# Fitting a minibinder to the sheet of a YwqK antitoxin

A protein surface built mainly from β-strands poses an awkward chemical problem when it mixes aromatic rings with charged side chains. A partner has to cover the oily patches without stranding polar groups that would otherwise be bonded to water. Our target, a bacterial antitoxin of the YwqK toxin-antitoxin family, offers such a surface.

The target sequence: MIKPHIFIFLLLFISNIFSQQEFNIKSLINVDGIYKKIGSMEPAAGLVFSRVKNKKMNMGRLINGKKQGYWIEIHRDERRLEETYKDGQLDGSVSLYYKNGQKEWRHTYNHGILDGPYTKWYKNGQRSVEGAFENGDAVGIWAWWNEQGKVIKKEIYKKGTRGYLMGYKKYISKYVISNP

The starting design, a 69-residue minibinder: MLTEKEKRRFRRLFENGGVVYFKSRTELYDMNFKGLDFGFEFISEHPGKKYEFEIEFDEDSLKFEKEEL

Computed backbone of the complex, before any changes:
Amino acid sequence: MIKPHIFIFLLLFISNIFSQQEFNIKSLINVDGIYKKIGSMEPAAGLVFSRVKNKKMNMGRLINGKKQGYWIEIHRDERRLEETYKDGQLDGSVSLYYKNGQKEWRHTYNHGILDGPYTKWYKNGQRSVEGAFENGDAVGIWAWWNEQGKVIKKEIYKKGTRGYLMGYKKYISKYVISNP
Amino acid sequence: MLTEKEKRRFRRLFENGGVVYFKSRTELYDMNFKGLDFGFEFISEHPGKKYEFEIEFDEDSLKFEKEEL
């Protein structure tokens, strides 16, 4: 026999389920780090999707106009990008997959900065680069291979060595406002 | 493998700085990792130097696809 108070608690949990807004990514602009629907001053919150070859594809979630959690982008060449966000910053794994589903590369961010393992692969699944970053700097042993799995280079980097493109300096977001 | 044209482009960016625009986050990462490959080679050729530059990402690149549909 189920007691009434247990049934009431179950009903209260069910009643906390909320429908969420959904946005086509093309209907959003980024203004000073905050995603907003075009024509609105309110930060967007909810699920974001895109259409790739006429198919709706979920991309990720916004909370108070900022990316949160797992985000997916399908490129026109059918490669799949997976990103992990916390409060609008990359935080966790970021991976790119070839069209055939093999990993192309994987690296790790901590509060928007490269920190942790870095691996890159050829389409055939053979490693091409393996190393690590610490607070944006390449550190430790780095190795490079050819497509046949033969090592072609090894280097040791100290803290303070930086990849130029990993400058982490800034991403400039451009927004478009519908003209009157 | 970087082409000779790509190597010249990255050398210019590493030596002089610059701004690069991308149509998607995937293309941003493509450029980043080609540049990183070049950067390790460039650093090996110029020990003791530190170089920084900016990469700009244009998140509005997806709007061009809207107009074509």

All structures and outcomes here are model predictions, and experiments might tell a different story. Each mutant is built on the current lead, the best design so far, and compared with it. Substitutions always refer to the binder. We begin with the starting design, which the model cannot place on the target with confidence.

## 1. Y29L + I43L + E54L

Y29 and I43 lie in the binder's second helix, and E54 in its second strand. With no trustworthy pose, none has known partners.

The triple-leucine mutant is inferior by the score, and its placement is also uncertain. It gives up an aromatic ring and a charge, but there are no contacts to show whether either matters.

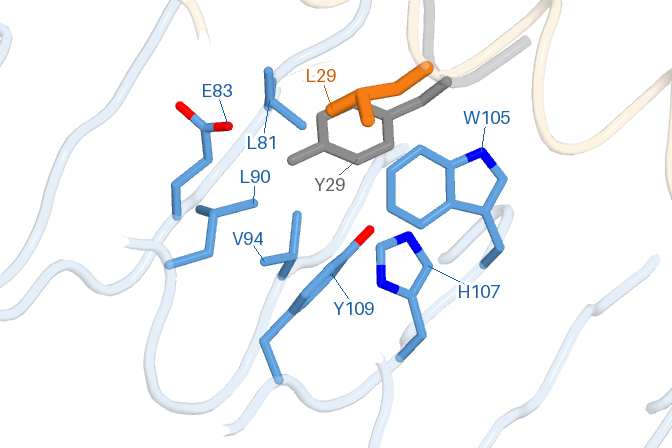
Y29L near target L81, E83, W105 and H107, with the old side chain in gray, the new one in orange and target residues in blue. Only one of the repeated predictions is pictured each time, with dashes for its possible hydrogen bonds; the text goes by what most predictions agree on, which may be fewer bonds.

## 2. T26H + K50L + E68W

These substitutions touch the second helix (T26), a loop (K50) and the third strand (E68), all without assignable contacts.

Predicted affinity is lower. Two charges have become hydrophobic groups and a small hydroxyl side chain has become a ring, yet no dependable pose emerges.

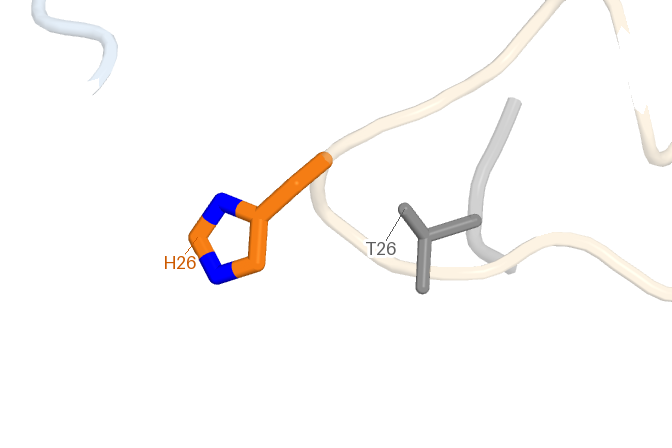
T26H, with no target residue close enough to draw.

## 3. D30G

D30, an acid in the second helix with no established partner, is trimmed to glycine.

This mutant ranks below the starting design and remains unplaced. Glycine generally destabilizes helices, which is one possible cause.

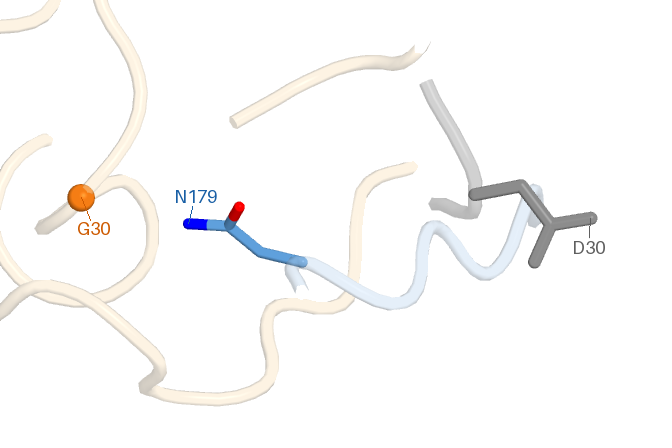
D30G, shown with target N179.

## 4. L36E + F40H + Y51H

L36 and F40 are hydrophobic residues of the second helix, and Y51 belongs to the second strand. What they touch is unknown.

The result is inferior by the score, again without a settled pose. Making these positions more polar could cost packing within the binder or against the target.

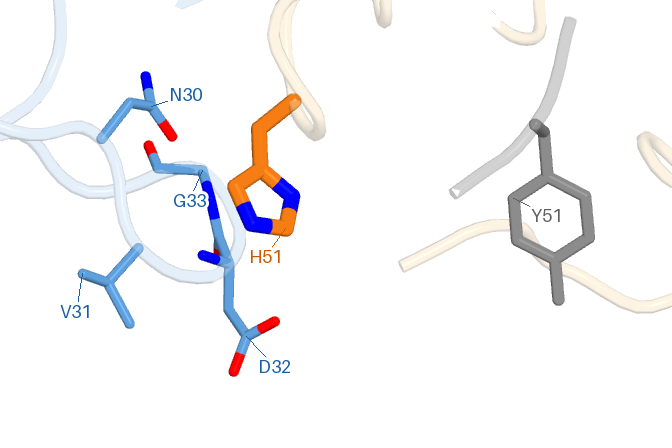
Y51H beside target N30, V31, D32 and G33.

## 5. F33L + F53L

Two phenylalanines without known partners, in the second helix and second strand respectively, become leucines.

Predicted affinity falls. Leucine keeps the hydrophobic character without the flat ring, but the still uncertain pose offers no explanation.

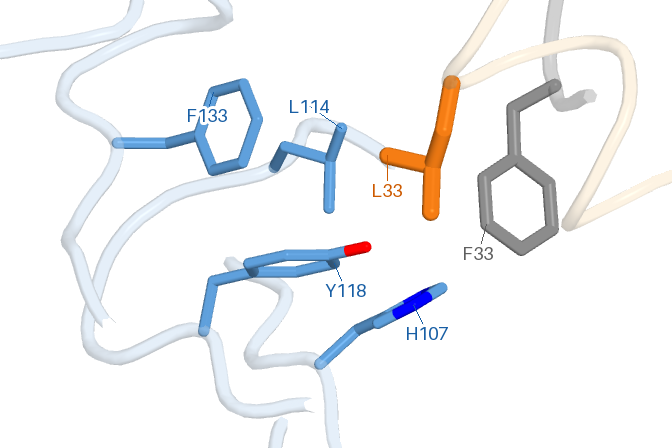
F33L with target H107, L114, Y118 and F133.

## 6. E27K + F53Y

The second helix has its charge reversed at E27, while F53 gains a hydroxyl. Neither original residue has a reliable contact.

The starting design stays ahead by the score. The mutant cannot be placed either, and the two effects cannot be separated.

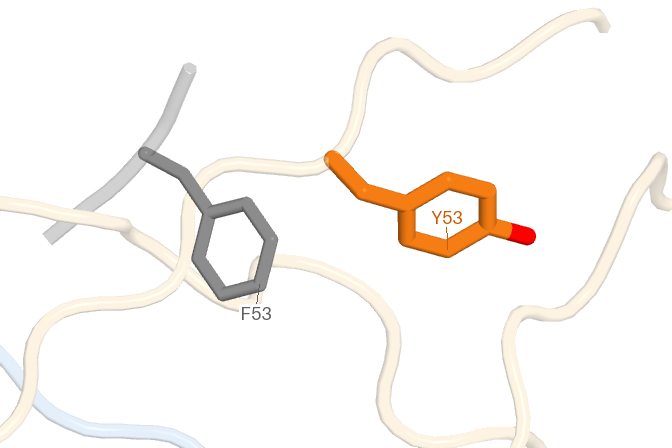
F53Y, with no target residue within drawing distance.

## 7. E27Q

Here E27, still with no assigned partner, changes alone to an amide of nearly the same shape.

Predicted affinity is lower, and the pose stays unresolved. Because so little else changes, the negative charge may be useful.

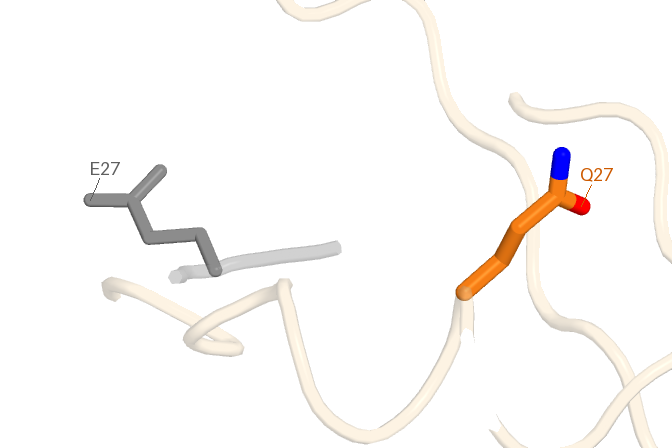
E27Q, with no target residue near enough to show.

## 8. E27L

The same helical glutamate now becomes leucine, a hydrophobic residue that favors helices.

This too is inferior by the score, with no credible placement. Basic, neutral polar and hydrophobic replacements have all appeared in weaker-scoring mutants, which fits a preference for the acid.

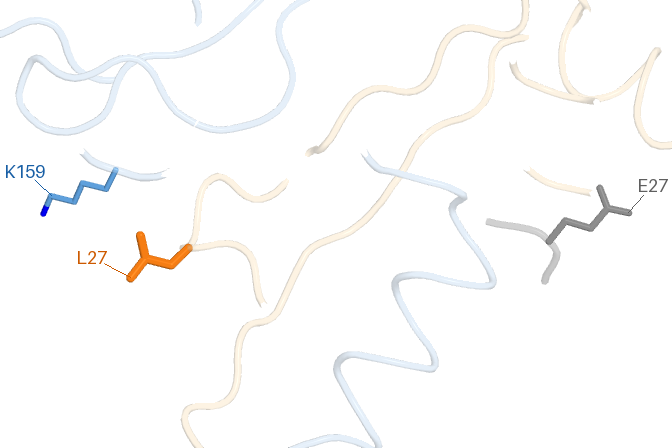
E27L, shown with target K159.

## 9. F57M + E59R

F57 in the second strand becomes a flexible methionine, and E59 in the following loop switches charge. Neither has defined contacts.

The pair lowers predicted affinity. No convincing pose appears, so the responsibility could lie with either substitution or both.

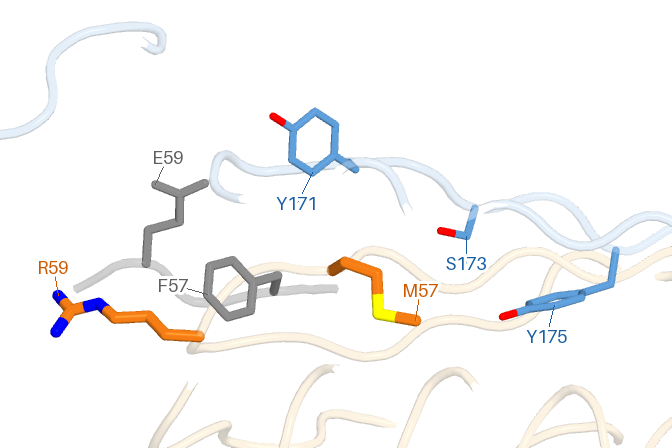
F57M and E59R with target Y171, S173 and Y175.

## 10. E54F + E59D + E67R

Three glutamates without known partners change: E54 in the second strand, E59 in the loop and E67 in the third strand.

Predicted affinity is far higher, and the model now places the binder with confidence. This mutant becomes the current lead, with all three substitutions carried forward.

F54 rests against target K174 and V176, D59 hydrogen-bonds to target N30, and R67 only grazes target R162. An aromatic ring suits valine and the hydrocarbon stem of lysine, so F54 plausibly helps anchor the pose. No mutant isolates it, however, and the earlier one containing leucine at 54 brought no gain.

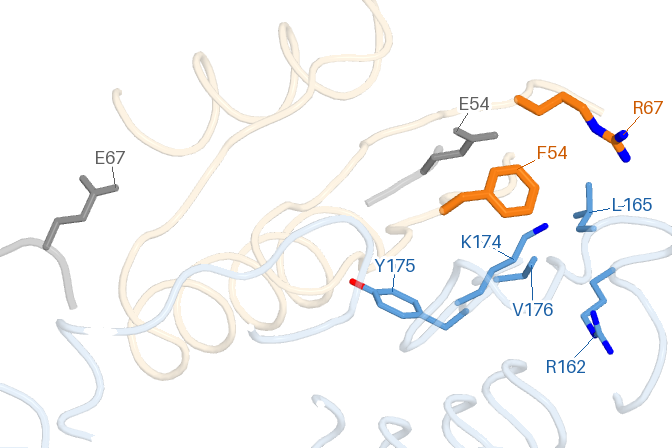
E54F and E67R near target R162, K174 and V176.

## 11. E52Q

E52, in the second strand of the current lead, lies against target V176. Glutamine keeps its shape and removes its charge.

The mutant is far inferior by the score, and confidence in the pose disappears. Contact with a valine does not explain this, since glutamine could pack similarly. The charge may matter for the binder's fold or for longer-range attraction.

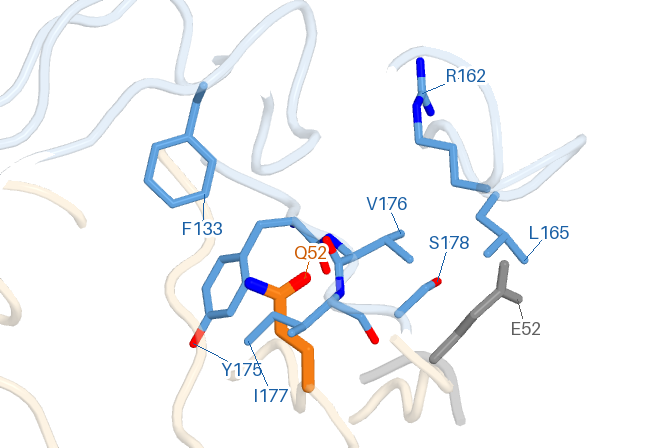
E52Q with target residues including R162, V176 and I177.

## 12. F57M

Methionine returns at 57, this time alone. In the current lead, F57 packs against target I172 and S173 and makes backbone hydrogen bonds with them, as paired strands do.

Predicted affinity rises, and M57 joins the current lead.

The new residue merely brushes target L90, Y109, G167 and Y171. Elsewhere, D59 swaps its hydrogen bond to target N30 for a salt bridge with target K67, while E52 loses target V176 and F54 loses target K174. These contacts do not readily explain the gain, though a flexible side chain may let the interface settle differently. The same substitution fared poorly alongside E59R in the starting design, so context appears to matter.

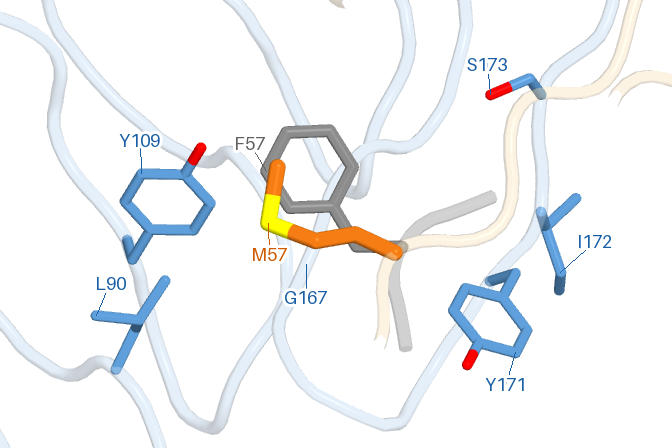
F57M among target L90, Y109, Y171, I172 and S173.

## 13. E27Y + N32M + G48W

In the second helix, E27 packs against and hydrogen-bonds to target H75, while N32 lightly contacts target Y164. Loop residue G48 just reaches target N179.

By the score, this bulkier mutant is inferior to the current lead.

The pose shifts, and Y27 keeps the packing on target H75 but loses the hydrogen bond. M32 makes only glancing contact with target Y109, as W48 does with target N179. Losing a polar bond for so little new packing is a likely cost, consistent with the other replacements of E27, though the three effects are entangled.

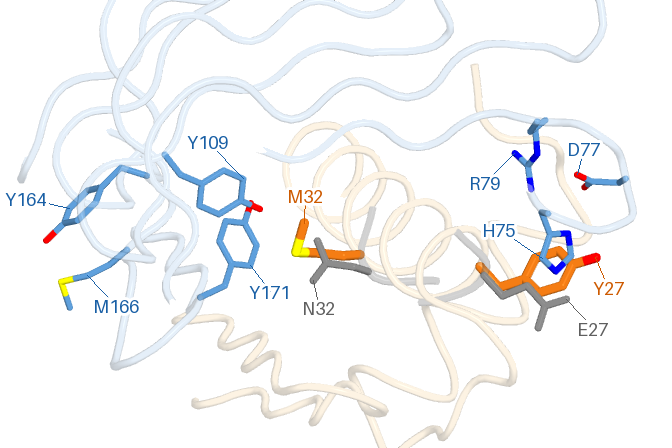
E27Y and N32M with target H75, R79, Y109 and Y164.

## 14. F33H + G39I

Both positions are in the second helix. F33 sits against target W105, H107 and Y118, whereas G39 has no consistent contact with the target.

This mutant is superior by the score and takes over as the current lead, keeping both substitutions.

H33 still packs against target W105 and H107 and now hydrogen-bonds to both, although it no longer packs on Y118. Histidine is a flat ring with polar nitrogens, a sensible match for two rings that also contain nitrogen. I39 finds no lasting partner but may stiffen the helix relative to glycine, so either substitution could contribute. The pose also moves, costing binder S24 its hydrogen bond to target E73 and binder R25 its packing on target E83.

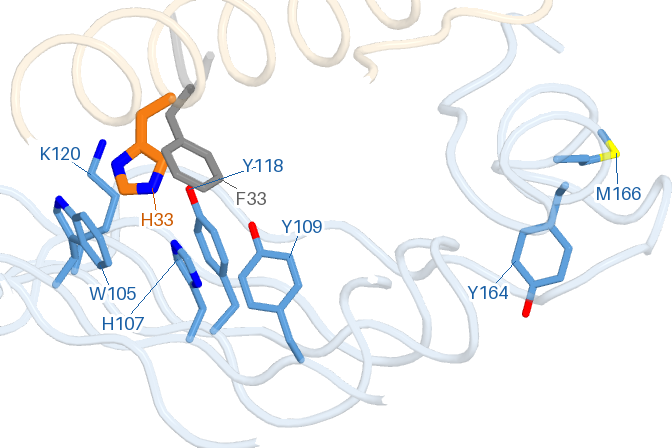
F33H near target W105, H107 and Y118.

## 15. D37Q + I39P

D37 makes marginal contact with target K120, and I39 has no regular partner. Both lie within the second helix.

Predicted affinity drops sharply, and the binder can no longer be placed reliably. Proline is the natural suspect, because it lacks the backbone NH that a helix needs and could distort this target-facing segment. Removing an acid near a lysine may add to the loss.

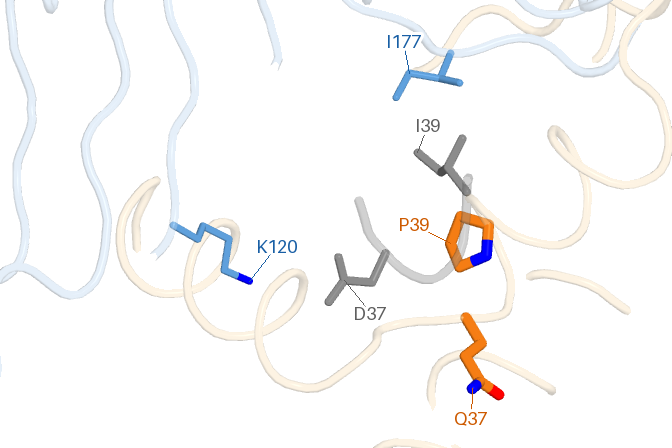
D37Q and I39P with target K120 and I177.

## 16. K49H

K49 is a loop residue with no persistent target contact.

Predicted affinity is essentially unchanged, so the current lead keeps its lysine. H49 only skims target N179, suggesting that this position lies at the fringe of the interface.

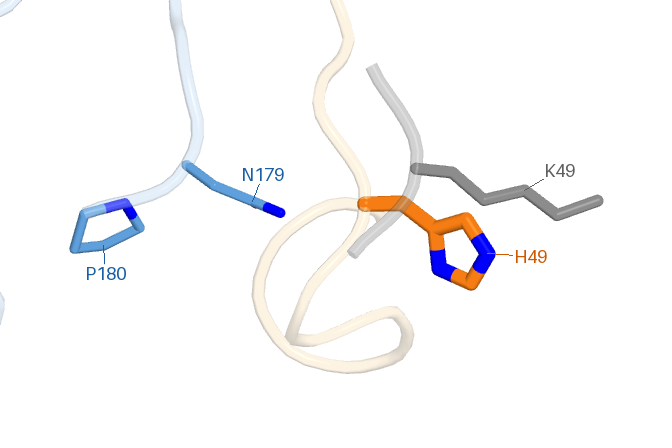
K49H beside target N179 and P180.

## What this target wants from a binder

The best design is mutant 14, which carries F33H + G39I + E54F + F57M + E59D + E67R. It is far superior to the start by the score and has a confidently modelled interface.

Its sequence: MLTEKEKRRFRRLFENGGVVYFKSRTELYDMNHKGLDFIFEFISEHPGKKYEFFIEMDDDSLKFEKREL

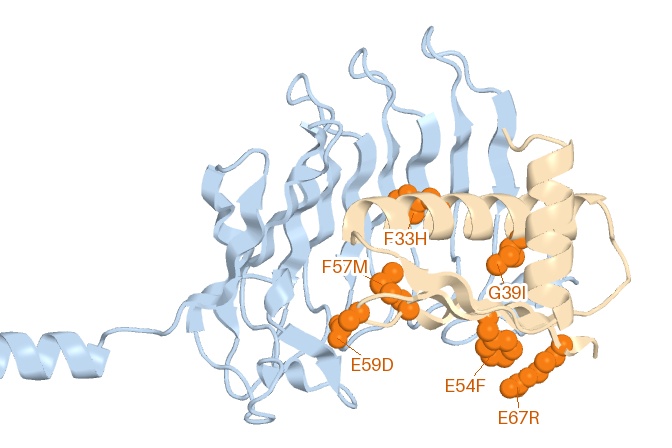
The final complex, with the target in pale blue, the binder in pale orange and side chains that differ from the start as orange spheres.

The predictions favor a helix laid across the target's sheet, polar at one end and hydrophobic at the other. At the polar end, binder R25 forms a salt bridge with target E83 and hydrogen-bonds to Y85 and, through backbone, to E73. Binder T26 also bonds to target E73 while packing on H75 and L96. Acids suit binder positions 27 and 30: E27 engages target H75 and R76, and D30 pairs with target R79. Two like-charge approaches remain, binder R25 near target K67 and binder D30 near target E104.

The middle favors rings that can also hydrogen-bond. Binder Y29 covers target L81, E83, V94, W105 and H107 and bonds to E83, while binder H33 both packs against and bonds to target W105 and H107.

The far end favors hydrophobic side chains. Binder L36 meets target Y118 and F133, F40 meets target A138, W142 and Y157, and I43 meets target Y168. Beyond the helix, binder K50 lies against target Y171. Most of these preferences are inferred from the final pose, without a single substitution to test them.

Of the six retained substitutions, only H33 is among the main final contacts, so the others may act through the fold or the pose. The predictions argue against neutralizing binder E27 or E52, putting glycine or proline into the binding helix, and adding bulk at the expense of a hydrogen bond.